Scientist: The target is a globin family profile domain-containing protein from Trichinella: MFSCWRKKRNILQSESPITGRLLVMTNKQYKLLKKSWLALSSCHKAMEAVIYNVEDSEGEWFHALGLTSPHESDQFKQTLTSLGRMYAFFLDYCIMMVFKKPQRVADVCEYVGALHAWKKNILFDARLLLLLKNATIRYFVQLSSKKKKDFCFRVWCIFLNFIFSEVRFFKFIYSSQHNN

The starting design is a 68-residue minibinder: MKTAKEKLNEKLDEYYQVLKEEGGGDEDEFLRLKKEKVKEMLDILENSKENTDYDKLMIKMYKDIIEL

Predicted starting complex, target first:
Amino acid sequence: MFSCWRKKRNILQSESPITGRLLVMTNKQYKLLKKSWLALSSCHKAMEAVIYNVEDSEGEWFHALGLTSPHESDQFKQTLTSLGRMYAFFLDYCIMMVFKKPQRVADVCEYVGALHAWKKNILFDARLLLLLKNATIRYFVQLSSKKKKDFCFRVWCIFLNFIFSEVRFFKFIYSSQHNN
Amino acid sequence: MKTAKEKLNEKLDEYYQVLKEEGGGDEDEFLRLKKEKVKEMLDILENSKENTDYDKLMIKMYKDIIEL
């Protein structure tokens, strides 16, 4: 009886009010998420590097972002910087808000999903969203100590799987409405 | 003369410095400092004549943080 109640006191939960999807993290997991995020010397430069280093054997990633050759042109650098800043702020927002105001996070994820469904020059399918998610996870795992890599991987997987699943769901829903 | 986008990028850089420099202490004070920067960024966007769909997303997130 008491052990069951004590375990629940150490757990954070966030439920999406529309999809019913549930994010569950221990206080220790959430603390690592925040600590690894706050340890970055520059969150926007880190996410710029994540975006730049997405591995795409199909060669579609930069085109889908509206980034064209040649690499390292002023236009390419400005676009990459802008994308990194926006992605970093979105992640900071979600980390801060997900357990405090789950409805607000769901509303933001809905807006992001709708944008990706409606903008013809931003064509993200499920594969491209997966590539970005995986690149982000790898980034934090590579920064963690050898002893903490598995824990770091699990924490960022749990969090980003929730956030990206919400965005992908709303993208799918609004893609169906767009055809009307 | 600085554009609204250039002013916004400067405030975003200041916001990320708050995350880096003030994150070791009181969580309530840290949140207060973040809100101060977010209010400045919101003011820049709301006074801008041109709001992209991405600017509208940022405005929504700014307002949510301020209301936290």

Where do they meet?

Colleague: Binder helix 1 lies against the target's His44, Arg85, Phe89 and Asp92. Helix 3 covers a largely hydrophobic target surface including Phe89, Tyr93, Met96 and Val108. Every structure and outcome here reflects a computed view of the interface rather than a laboratory measurement.

Scientist: Leucine in place of binder Gly23 would impair predicted recognition of the target. True?

Colleague: True, it would. The loop glycine has no steady contact, and leucine reaches target Leu38, but contacts with target Ser41 and Lys100 disappear elsewhere. The starting sequence remains the working design.

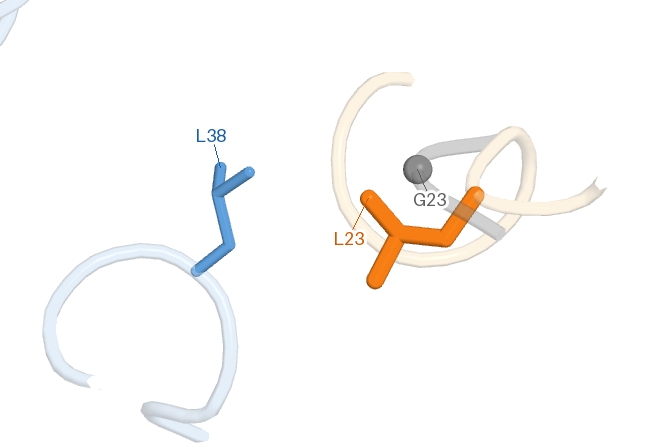
Leucine (orange) in place of binder Gly23 (gray), with target Leu38 (blue). In every panel, a dashed line is a polar contact in that particular model; some don't hold up in repeat predictions, and the text doesn't count them.

Scientist: Is predicted binding gained or reduced with phenylalanine in place of binder Leu31?

Colleague: Greatly reduced. This helix 2 leucine only grazes target Met96, yet the mutant cannot be placed reliably on the target. Perhaps the ring disturbs the binder's own packing.

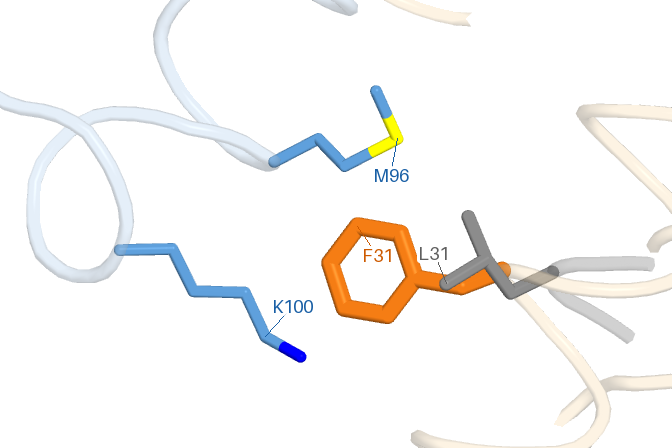
Phenylalanine in place of binder Leu31, with target Met96 and Lys100.

Scientist: Would isoleucine in place of binder Met58 be a step backward?

Colleague: Yes, predicted binding worsens sharply. Isoleucine keeps this helix 3 position against target Phe89 and adds Met86, but binder Asp13 loses its salt bridge to target Arg85, and binder Tyr15 leaves Phe89. The local gain may come at helix 1's expense.

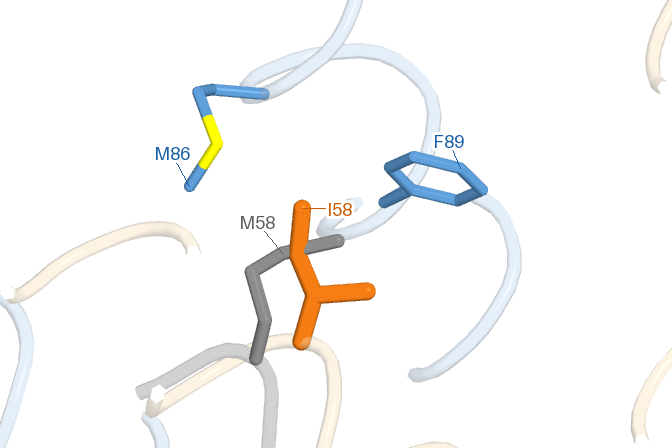
Isoleucine in place of binder Met58, with target Met86 and Phe89.

Scientist: A binder with alanine in place of Asp13, valine in place of Tyr15 and phenylalanine in place of Leu68 would recognize the target less well. True?

Colleague: True, as modelled. Alanine gives up the hydrogen bond to target His44 and the Arg85 salt bridge, while valine loses target Phe89 and Asp92. Phenylalanine keeps leucine's partners, so the helix 1 losses seem the likelier cause.

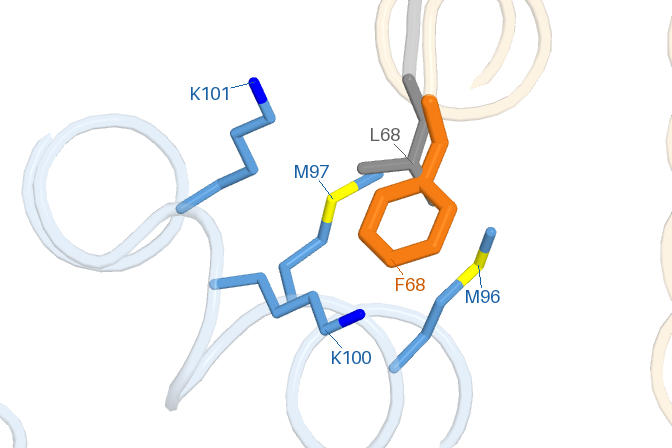
Phenylalanine in place of binder Leu68, with target Met96, Met97, Lys100 and Lys101.

Scientist: Is binding gained or reduced when the binder has aspartate in place of Asn9, phenylalanine in place of Asp13, lysine in place of Tyr16 and phenylalanine in place of Leu31?

Colleague: Much reduced in the prediction, with no dependable arrangement. The original helix 1 residues all engage target Arg85, but the Leu31 edit is damaging alone, so blame cannot be apportioned.

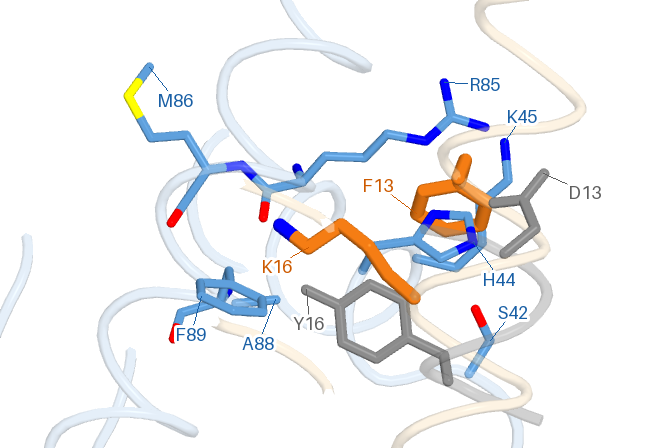
Lysine in place of binder Tyr16 and phenylalanine in place of Asp13, overlaid on the earlier pose, with target His44, Arg85 and Phe89.

Scientist: Would phenylalanine in place of binder Tyr16 be a step backward?

Colleague: No, a predicted step forward, and this mutant becomes the working design. Removing the hydroxyl sacrifices hydrogen bonding to the target backbone at Arg85 and Phe89. The ring still meets target Cys43, His44 and Ala88 and now rests against Phe89, suggesting that nonpolar packing suits this spot.

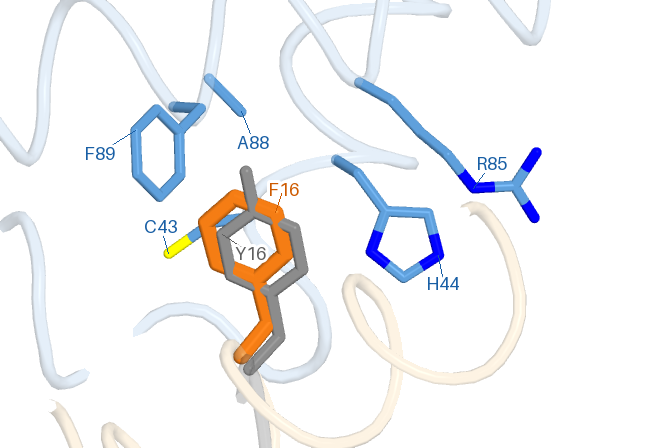
Phenylalanine in place of binder Tyr16, with target Cys43, His44, Ala88 and Phe89.

Scientist: Alanine in place of binder Asn9, tyrosine in place of Leu12 and glutamine in place of Lys56 would impair recognition. True?

Colleague: True, predicted recognition suffers badly. Alanine loses target Arg85, while glutamine, like lysine, just brushes target Tyr111. Tyrosine spreads onto target Cys43, His44 and Ala88, and binder Phe16 loses His44, so the two rings may compete for space.

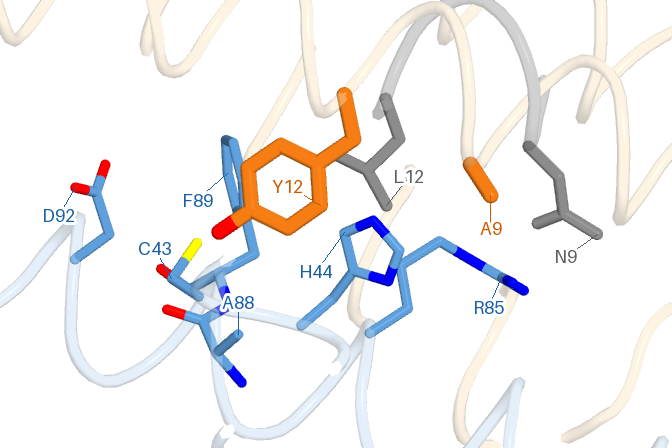
Tyrosine in place of binder Leu12 and alanine in place of Asn9, with target His44, Arg85 and Phe89.

Scientist: Is binding gained or reduced with aspartate in place of binder Lys20, alanine in place of Asp53 and lysine in place of Asp64?

Colleague: Predicted binding falls steeply, and the mutant's placement is uncertain. The original residues meet target Ser41, Tyr111 and Arg104, respectively. Turning Asp64 positive plausibly replaces its salt bridge with repulsion, though that edit isn't isolated.

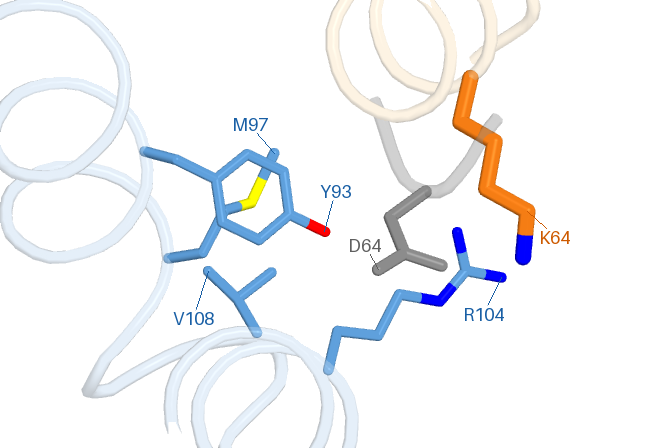
Lysine in place of binder Asp64, with target Tyr93 and Arg104.

Scientist: Would proline in place of Leu12, methionine in place of Tyr15 and tyrosine in place of Lys34 set this binder back?

Colleague: Yes, modelled binding is far worse, and no convincing complex emerges. Binder Tyr15 and Lys34 supply a hydrogen bond and a salt bridge to target Asp92, and both are replaced. Proline may also distort helix 1.

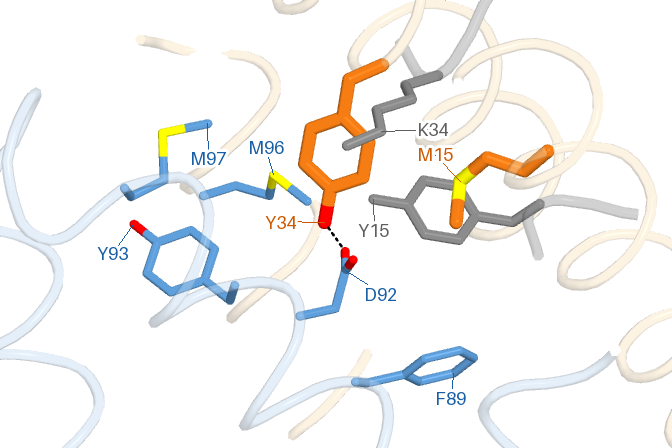
Tyrosine in place of binder Lys34 and methionine in place of Tyr15, with target Phe89, Asp92 and Met96.

Scientist: Lysine in place of binder Asn9, Met61 and Leu68, plus arginine in place of Lys20, would impair recognition. True?

Colleague: True, severely, in a prediction that leaves the binder's position unsettled. Binder Met61 normally nestles among target Phe89, Phe90, Tyr93 and Val108. Burying a charge there is probably costly, though the other edits may contribute.

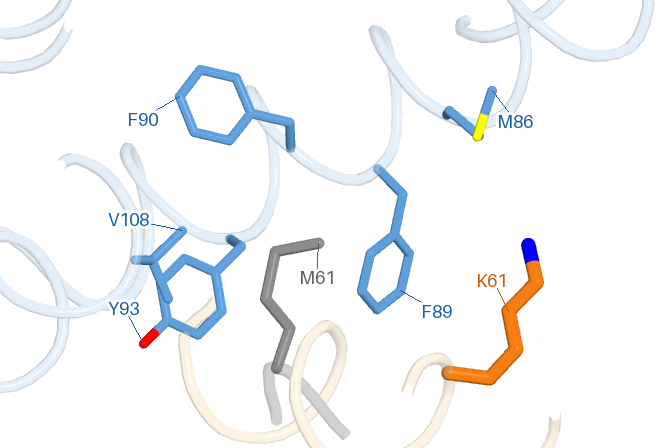
Lysine in place of binder Met61, overlaid on the earlier pose, with target Phe89, Phe90, Tyr93 and Val108.

Scientist: Is predicted binding gained or reduced with isoleucine in place of binder Met41, glutamate in place of Lys56 and phenylalanine in place of Leu68?

Colleague: Gained, and all three enter the working design. Isoleucine loses a faint touch on target Phe89, glutamate still skims target Tyr111, and the terminal phenylalanine stays on target Met96 and Met97. Aromatic rings suit methionines, but these contacts don't clearly explain the gain.

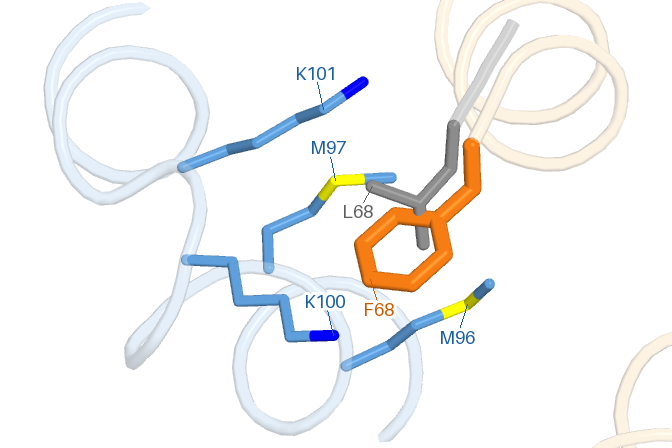
Phenylalanine in place of binder Leu68, with target Met96, Met97, Lys100 and Lys101.

Scientist: Would the binder lose ground with tyrosine in place of Phe16, serine in place of Gly24, aspartate in place of Lys49 and lysine in place of Glu56?

Colleague: Yes, predicted binding worsens greatly. Phenylalanine contacts target His44, Arg85, Ala88 and Phe89, whereas tyrosine reaches only Cys43. The other positions hardly touch the target before or after. This fits a preference for phenylalanine, although the loop edits could matter too.

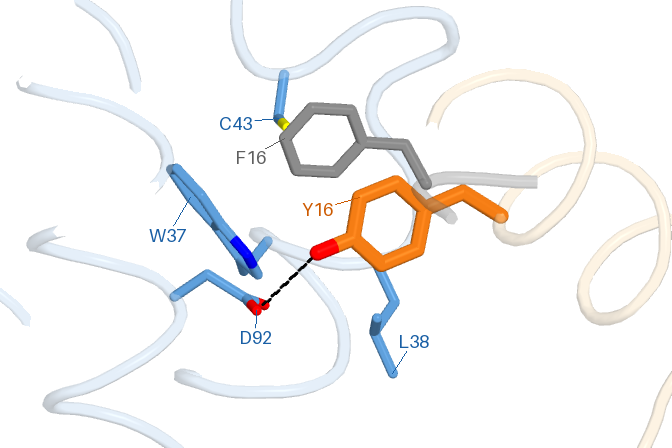
Tyrosine in place of binder Phe16, with the old binder overlaid on the new pose and target Trp37, Leu38, Cys43 and Asp92.

Scientist: Leucine in place of binder Gly23 and Phe30, with glutamate in place of Asp28, would impair recognition. True?

Colleague: Not true; predicted recognition stays about steady, and the edits aren't kept. Neither Leu23 nor Glu28 holds a target contact, and Leu30 covers target Leu38 as phenylalanine does, which may explain why little changes.

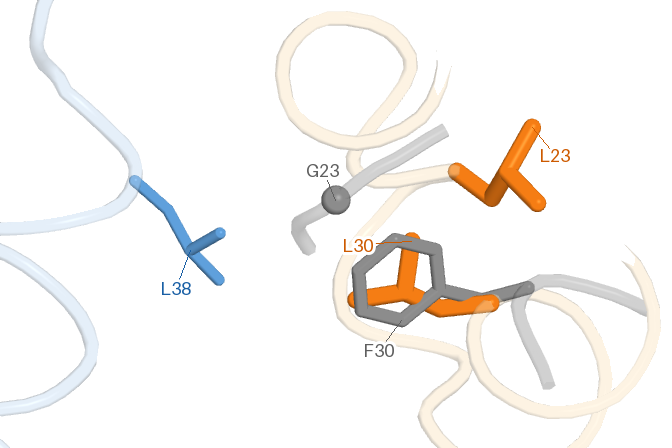
Leucine in place of binder Phe30 and Gly23, with target Leu38.

Scientist: Is binding gained or reduced with proline alone in place of binder Leu12?

Colleague: It is predicted to drop sharply. Leucine lies against target Arg85 and Phe89; proline meets His44 instead, and binder Asp13 loses its salt bridge. Lacking a backbone amide hydrogen, proline probably disrupts this stretch of helix.

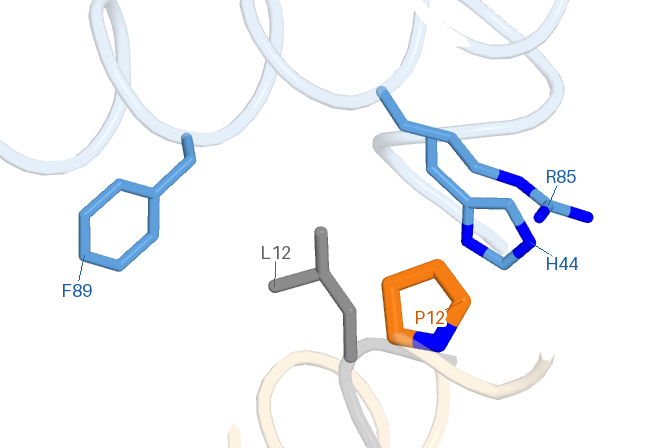
Proline in place of binder Leu12, with target His44, Arg85 and Phe89.

Scientist: Would leucine in place of binder Phe30, lysine in place of Glu56, isoleucine in place of Met58 and alanine in place of Tyr62 be a step backward?

Colleague: No, a computed step forward, and all four join the working design. Positions 30 and 56 keep their contacts. Isoleucine adds target Met86, alanine relinquishes target Phe89, and binder Val38 now reaches that ring. Since isoleucine alone harms the starting design, trimming nearby Tyr62 may make room for it, but no mutant isolates this.

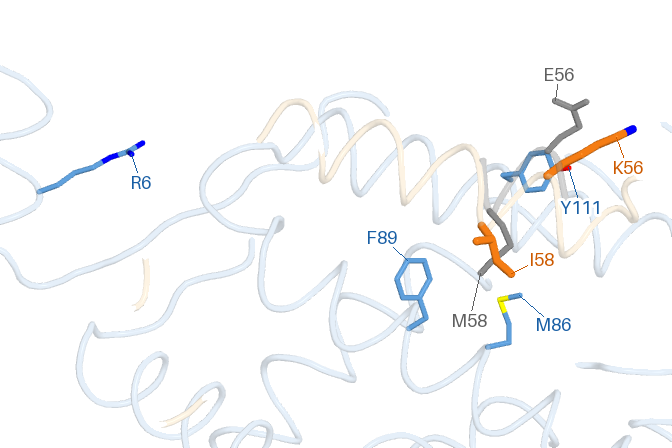
Isoleucine in place of binder Met58 and lysine in place of Glu56, with target Met86, Phe89 and Tyr111.

Scientist: Phenylalanine in place of binder Asp13, leucine in place of Phe16 and isoleucine in place of Tyr54 would impair recognition. True?

Colleague: Not true; modelled recognition is about level, so the working design stands. Phenylalanine trades polar bonds with target His44 and Arg85 for packing, leucine loses target Phe89, and isoleucine eases off target Met86. The new packing may offset the losses.

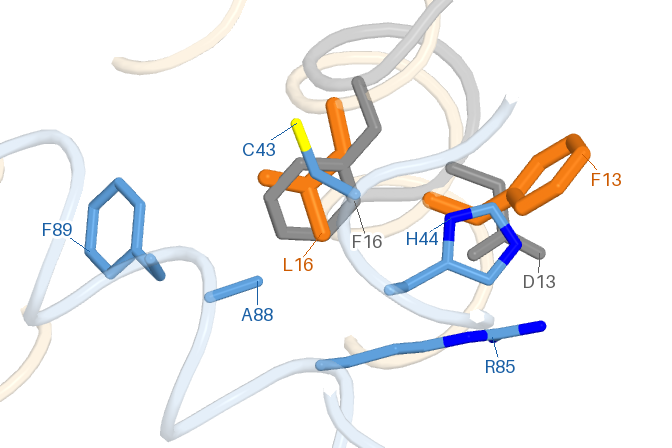
Leucine in place of binder Phe16 and phenylalanine in place of Asp13, with target His44, Arg85, Ala88 and Phe89.

Scientist: Which design is best overall?

Colleague: The one carrying Phe16, Leu30, Ile41, Ile58, Ala62 and Phe68, predicted to bind far better than the start: MKTAKEKLNEKLDEYFQVLKEEGGGDEDELLRLKKEKVKEILDILENSKENTDYDKLIIKMAKDIIEF

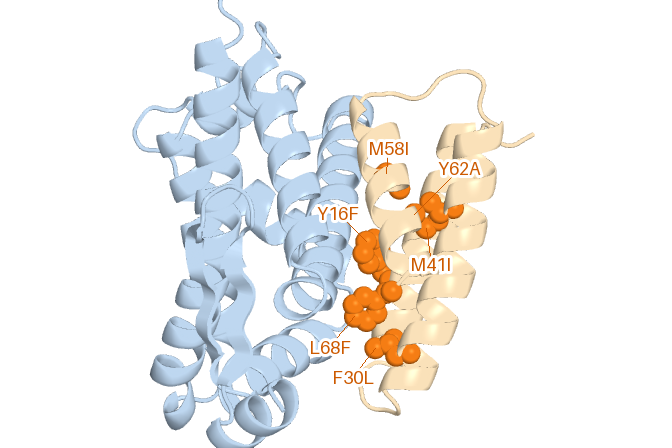
The final complex, with the target pale blue, the binder pale orange and side chains that differ from the start as orange spheres.

Scientist: What does this target want from a binder?

Colleague: The predictions favor nonpolar side chains around target Phe89, supplied by binder Leu12, Phe16, Val38, Ile58, Met61 and Ile65, with Phe68 covering target Met96 and Met97. Polar partners border that core: binder Asp13 for target His44 and Arg85, binder Tyr15 and Lys34 for target Asp92, and binder Asp64 and Glu67 for target Arg104.

They disfavor proline at binder position 12 and phenylalanine at 31. Combined edits also suggest avoiding tyrosine at 12 and lysine at 61 or 64. Isoleucine at 58 is favored only alongside other edits, so judge each new contact by what happens across the rest of the interface.